The target was a eukaryotic thioredoxin.

Target sequence: MVHHVKDQGDLEAKLTEAGASLVVIDFFATWCGPCKIIAPKLEELSAEYPDVVFLKVDVDECEDIATDYNISAMPTFVFIKNKEKVESFSGASYDLLKEKVLKLK

Starting nanobody (VHH), numbered sequentially along the chain: QVQLVESGGGLVQPGGSLRLSCAASGRPLDNDLDNWVRQPPGKGLEWVSGIIVGDGTTTYADSVEGRFTIIRDNDKKMVYLQMTSLKTEDTAVYYCARTSLDSVTKPYEGQGTQVTVSS

Predicted structure:
Amino acid sequence: MVHHVKDQGDLEAKLTEAGASLVVIDFFATWCGPCKIIAPKLEELSAEYPDVVFLKVDVDECEDIATDYNISAMPTFVFIKNKEKVESFSGASYDLLKEKVLKLK
Amino acid sequence: QVQLVESGGGLVQPGGSLRLSCAASGRPLDNDLDNWVRQPPGKGLEWVSGIIVGDGTTTYADSVEGRFTIIRDNDKKMVYLQMTSLKTEDTAVYYCARTSLDSVTKPYEGQGTQVTVSS
Repeated sequence: MVHHVKDQGDLEAKLTEAGASLVVIDFFATWCGPCKIIAPKLEELSAEYPDVVFLKVDVDECEDIATDYNISAMPTFVFIKNKEKVESFSGASYDLLKEKVLKLK
Repeated sequence: QVQLVESGGGLVQPGGSLRLSCAASGRPLDNDLDNWVRQPPGKGLEWVSGIIVGDGTTTYADSVEGRFTIIRDNDKKMVYLQMTSLKTEDTAVYYCARTSLDSVTKPYEGQGTQVTVSS
């Protein structure tokens, strides 16, 4: 359901595959407690909205991607349509996450 | 900010038990999360367990659930990690840290306490 992005090429392929569909990127770290706590809820959300593409990026595995998106806090959720960032926020708020998905899908 | 000091590590056989301690010198906020993280040899940091200061809700990584218990003692200003049924893969340097429940900006730093599980 949530795709673990391996590198920049993998991210680009997923963005291309998504077309006009909403893409949600979860920037996380394996040592980030709030990231781990919200992760099961992100999986539930991805199952609830199969027309939305959910991706996750480990900021330590993909430092280049994290730098490109100016990630300074985890979790950070980035929303993309047609390969363009349309919104982002930081923090483990499931309510805000679901609100943005519903608004932007 | 809040300074956390870990202790209680050691060498233990598989199946054994150990309790780690974390002394916290600050006044916690209800929206704080007290965490244990670990770094296995040759690997990156991984989160182990957390307890929400305000309501005492505990959470655990899948790999330790049912074996580890996080405990907060407000009177002594201590956080503990009670480990049982230890496995060789639990070998790591263990760190405690207090973070916001919302987000984390930097990796955990400190000396940590070494746990070695070996025959």

All structures and binding outcomes described here are computational predictions, and none was measured.

The first mutant, Val104Phe+Thr105Ser, was strongly disfavored by the calculation relative to the starting design. In the binder's CDR3 loop, Val104 had rested against target Trp31, Cys32 and Pro34 and formed a main-chain hydrogen bond with Met74, while its neighbor Thr105 lay against target Ala73. The mutant could not be placed reliably on the target, so its contacts were unknown, and the starting design remained the current lead.

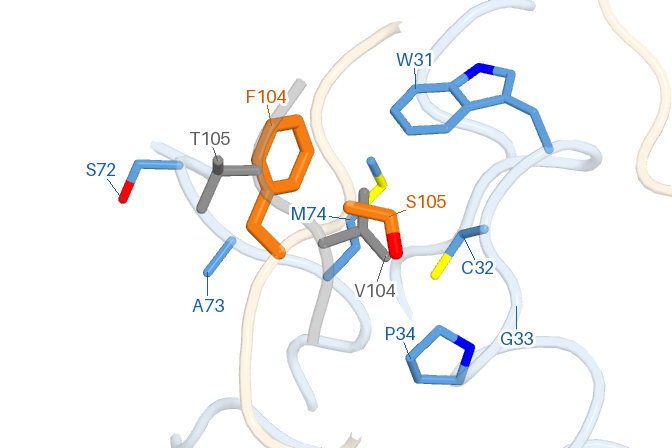
Val104Phe+Thr105Ser near target Trp31, Cys32, Pro34, Ala73 and Met74, with old side chains in gray, new ones in orange and target residues in blue. These views use one predicted model apiece and draw its polar contacts as dashes; only those that persist from model to model count as bonds in the text.

Ser100Met+Thr105Phe came out far behind the current lead in the prediction. Binder residue 100 only grazed target Pro34 as either serine or methionine, whereas Phe105 leaned on target Trp31 in place of the threonine's partner, Ala73. The ring may have been too large for the spot beside Ala73, but the effects of the two swaps could not be separated.

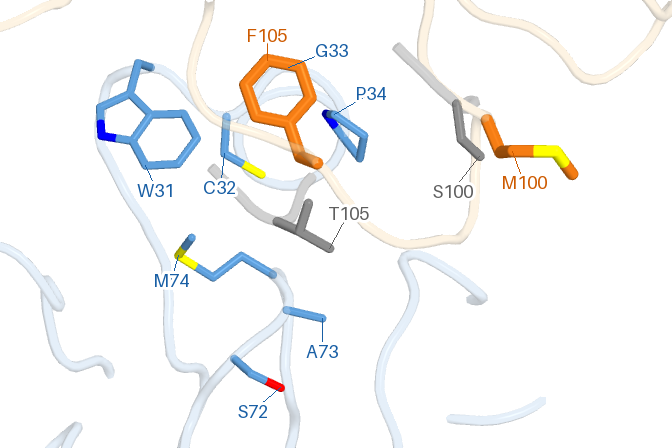
Ser100Met+Thr105Phe, shown with target Trp31, Pro34 and Ala73.

Thr105Glu+Pro107Leu was a much poorer predicted binder. It replaced both the threonine beside target Ala73 and the proline that lay against target Trp31, and no dependable model of the complex was obtained. Either the added charge or the loss of the rigid proline ring could have been responsible.

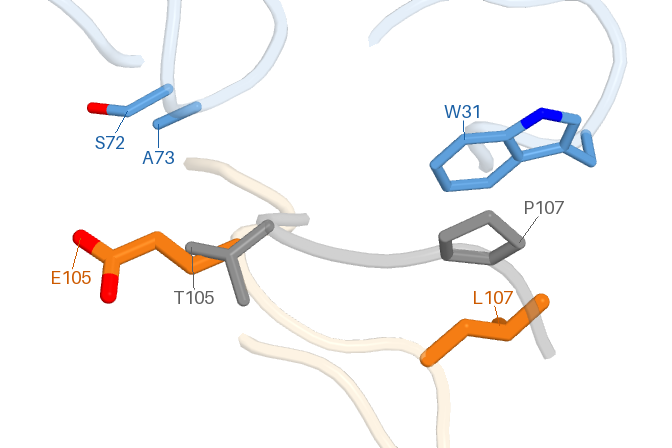
Thr105Glu+Pro107Leu beside target Trp31, Ser72 and Ala73.

Made alone, Val104Phe was heavily disfavored by the calculation. The binder again had no reliable placement, showing that this swap was damaging even without Thr105Ser. A phenyl ring probably could not fit among target Trp31, Cys32 and Pro34 while the backbone stayed paired with Met74.

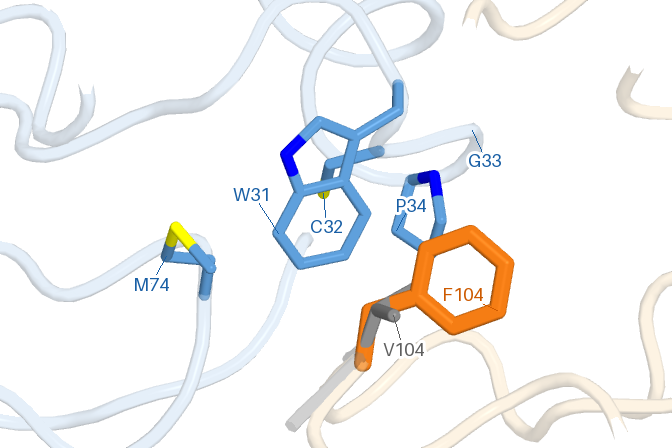
Val104Phe among target Trp31, Cys32, Pro34 and Met74.

The single swap Pro107Val fell far behind in the prediction. Proline had contacted target Trp31, and the valine mutant gave no trustworthy bound structure. Proline both restricts the backbone and sits well against aromatic rings, and a similarly sized hydrophobic residue apparently could not stand in for it.

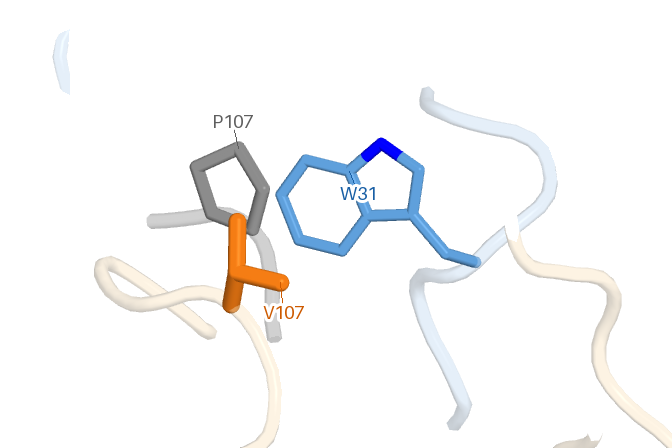
Pro107Val next to target Trp31.

Gly54Ser, in CDR2, was a better predicted binder and became the current lead. Neither glycine nor serine made a persistent contact with the target, so the contacts did not explain the gain. Serine allows fewer backbone conformations and might have steadied the loop.

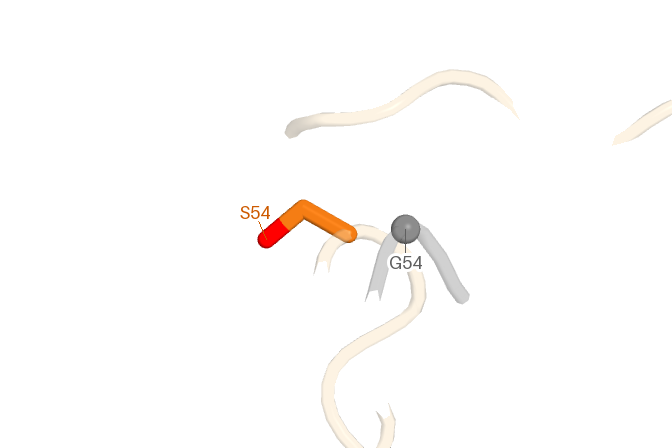
Gly54Ser, with no target residue close enough to be drawn.

On this Ser54 background, the calculation disfavored Ser100Thr. Threonine, like serine, only brushed target Pro34, leaving no change in contacts to account for the loss. Its extra methyl group, close to the backbone, may have altered the shape of CDR3.

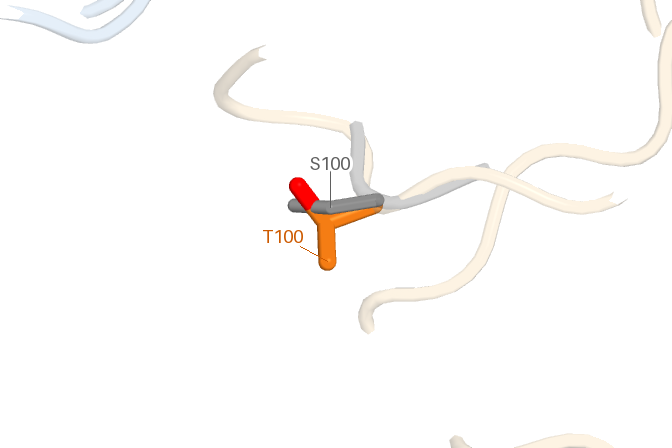
Ser100Thr, with no target residue within drawing range.

Val104Asp+Thr105Ser came out far behind the current lead in the prediction. Asp104 still met target Trp31, Cys32 and Pro34 and kept the backbone bond to Met74, and Ser105 still touched target Ala73. Because the partners were unchanged, a plausible cost was the burial of a carboxylate against a largely nonpolar surface, although a contribution from Thr105Ser could not be excluded.

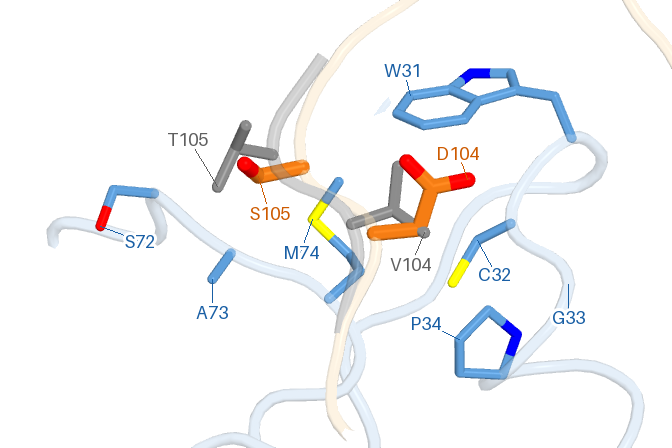
Val104Asp+Thr105Ser with target Trp31, Cys32, Pro34, Ala73 and Met74.

Asp102Leu+Tyr108Pro was strongly favored by the calculation, and both swaps joined Ser54 in the current lead. Leu102 kept the main-chain hydrogen bond that aspartate had made with target Ala92. Tyr108 had lain against target Trp31 and hydrogen-bonded to its backbone in the starting design, but in the Ser54 design it only skimmed Trp31 and Gly33. Pro108 made no lasting target contact. The gain therefore came without any new contact at either position. Removing a charge near the target or stiffening CDR3 with a proline next to Pro107 might have helped, but neither swap was tested alone.

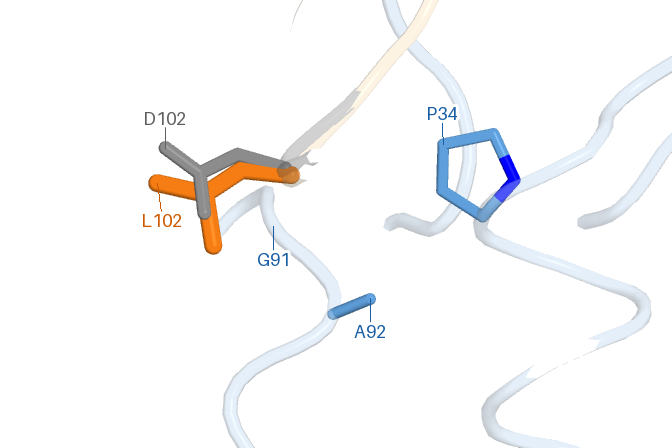
Asp102Leu near target Pro34, Gly91 and Ala92.

Leu102Asp+Val104Asn was a poorer predicted binder than the new lead. The restored aspartate preserved the backbone bond to target Ala92. In the current lead, Val104 nestled against target Met74 as well as Trp31, Cys32 and Pro34; asparagine kept the backbone bond to Met74 but lost the close packing with that residue and with Pro34. A polar amide seemed less suited than valine to this hydrophobic patch.

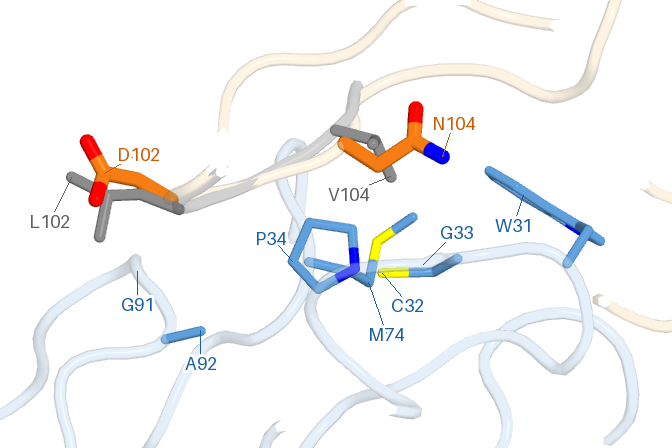
Leu102Asp+Val104Asn, shown with target Trp31, Cys32, Pro34, Met74 and Ala92.

With Asn35Thr, just after CDR1, the design dropped far behind in the prediction. Both side chains made only glancing contact with target Gly33, but elsewhere binder Thr59 lost its contact with target Ile37. This suggested that a branched residue at position 35 shifted the neighboring strands or the way the nanobody sat against the target's helix.

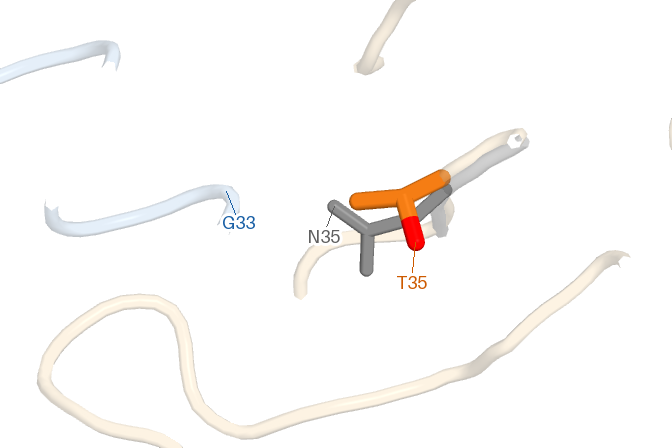
Asn35Thr beside target Gly33.

Val104Asn, this time with Leu102 retained, was disfavored by the calculation. Packing against target Pro34 and Met74 was again lost while the backbone bond survived, supporting the need for a nonpolar side chain here. The setback was broadly like that of Leu102Asp+Val104Asn, so that double mutant did not establish how much Leu102 itself contributed.

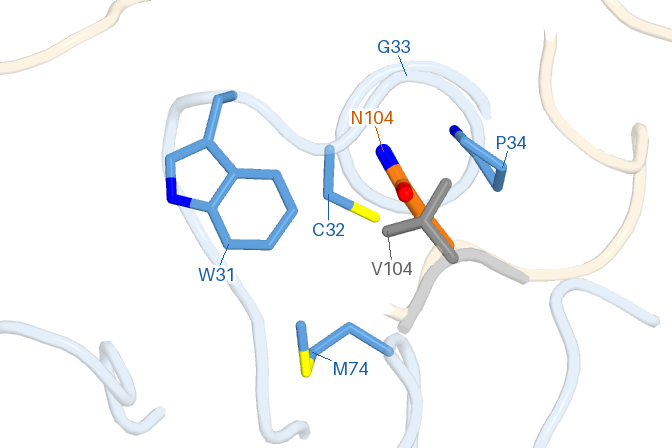
Val104Asn among target Trp31, Cys32, Pro34 and Met74.

Ser103Glu came out about level with the current lead in the prediction and was not carried forward. Serine had lightly touched target Pro34, Ala73, Met74, Pro75 and Gly91, whereas glutamate settled against Ala73. The position appeared to tolerate a longer, charged side chain, but the closer contact brought no net benefit.

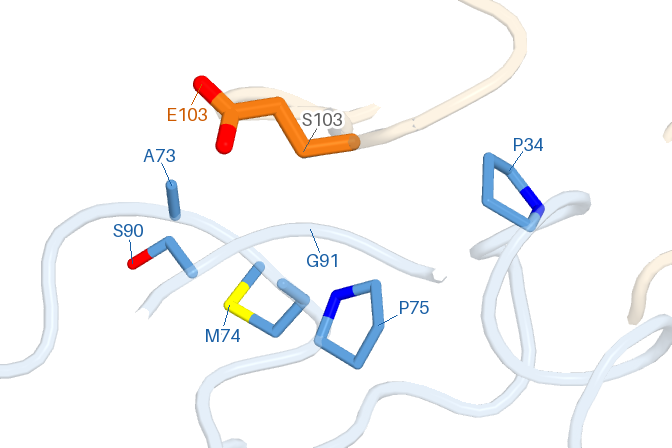
Ser103Glu near target Pro34, Ala73, Met74, Pro75 and Gly91.

Val104Ile gave a poorer predicted binder. Isoleucine maintained the contacts with target Trp31, Cys32 and Met74, including the backbone bond, but no longer fitted against Pro34. Since it is only a methylene group larger than valine, the site probably selected for size and shape as well as hydrophobicity.

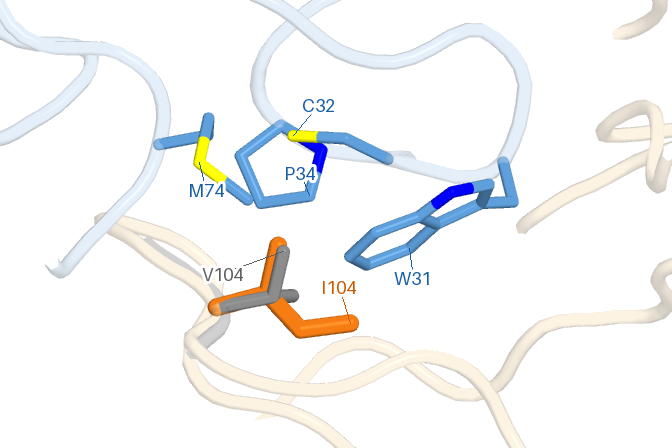
Val104Ile with target Trp31, Cys32, Pro34 and Met74.

The calculation strongly disfavored Pro107Leu. Leucine still lay against target Trp31, so simply touching that residue was not enough. Taken with Pro107Val, the result pointed to a need for the proline's ring shape or its restraint on the CDR3 backbone.

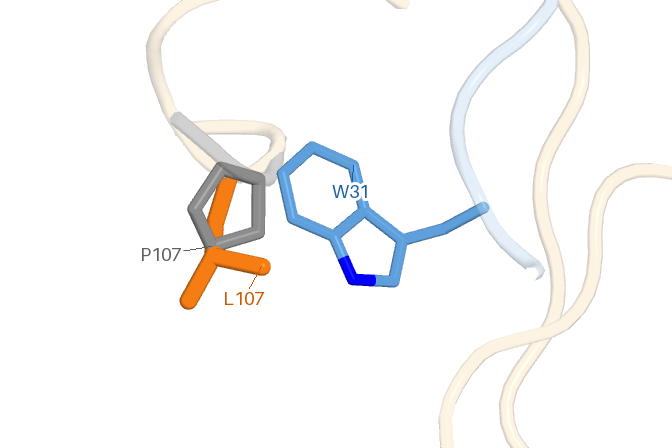
Pro107Leu next to target Trp31.

Leu101Met left predicted binding essentially unchanged, and leucine was kept. Both residues made only marginal contact with target Pro34 and Ala92, consistent with a peripheral position that accepted either hydrophobic side chain.

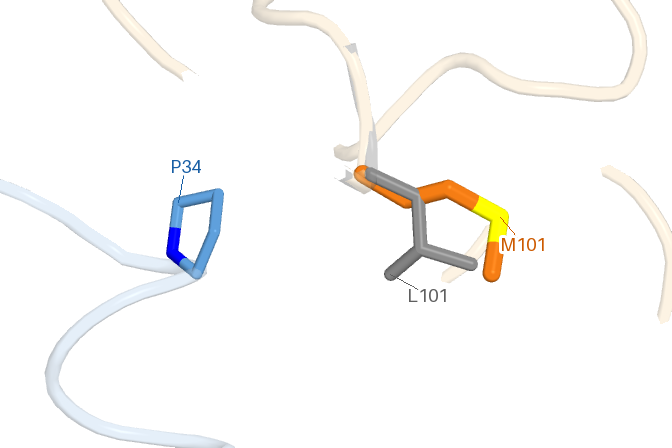
Leu101Met beside target Pro34.

The best design overall carried Gly54Ser+Asp102Leu+Tyr108Pro. It was a far better predicted binder than the starting nanobody, and its interface was modelled with confidence.

Final sequence: QVQLVESGGGLVQPGGSLRLSCAASGRPLDNDLDNWVRQPPGKGLEWVSGIIVSDGTTTYADSVEGRFTIIRDNDKKMVYLQMTSLKTEDTAVYYCARTSLLSVTKPPEGQGTQVTVSS

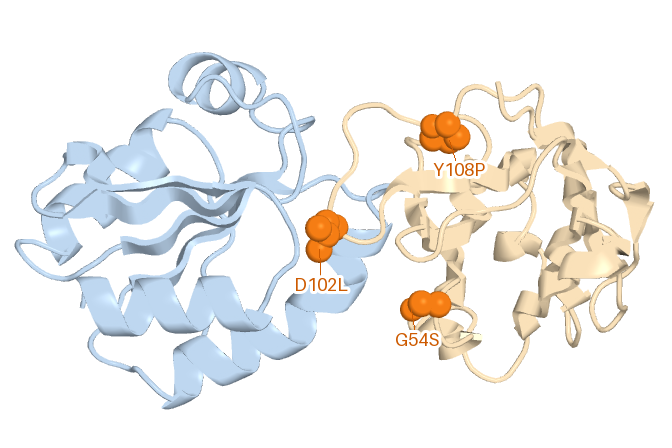
The whole final complex, with the target in pale blue, the binder in pale orange and the side chains changed by Gly54Ser+Asp102Leu+Tyr108Pro as orange spheres.

Overall, the predictions favored a binder that surrounded target Trp31 with nonpolar side chains and hydrogen-bonded to the backbone of the target's loops. In the final model, binder Val37, Leu45, Trp47, Val104 and Pro107 all contacted Trp31. Backbone hydrogen bonds linked binder Leu45 and Trp47 to target Thr30, binder Val104 to target Met74, and binder Leu102 to target Ala92. Along the target's helix, binder Leu33 covered Gly33, Pro34 and Ile37, binder Trp47 reached Gly33 and Lys36, and binder Thr59 met Ile37. Binder positions 33, 37, 45, 47 and 59 were never varied, so their preferences remained untested.

Among the positions that were varied, the predictions favored a small, nonpolar valine at 104, proline at 107 and asparagine at 35. Serine was preferred to threonine at 100, and Thr105 was best left against target Ala73, although it was only ever changed alongside another residue. Glutamate at 103 and methionine at 101 were tolerated. The swaps to avoid were larger, polar or charged residues at 104, open-chain hydrophobic residues at 107 and threonine at 35. The predicted gains came from Ser54 and from Leu102 together with Pro108, changes that left the central valine and proline in place and may have acted through loop conformation.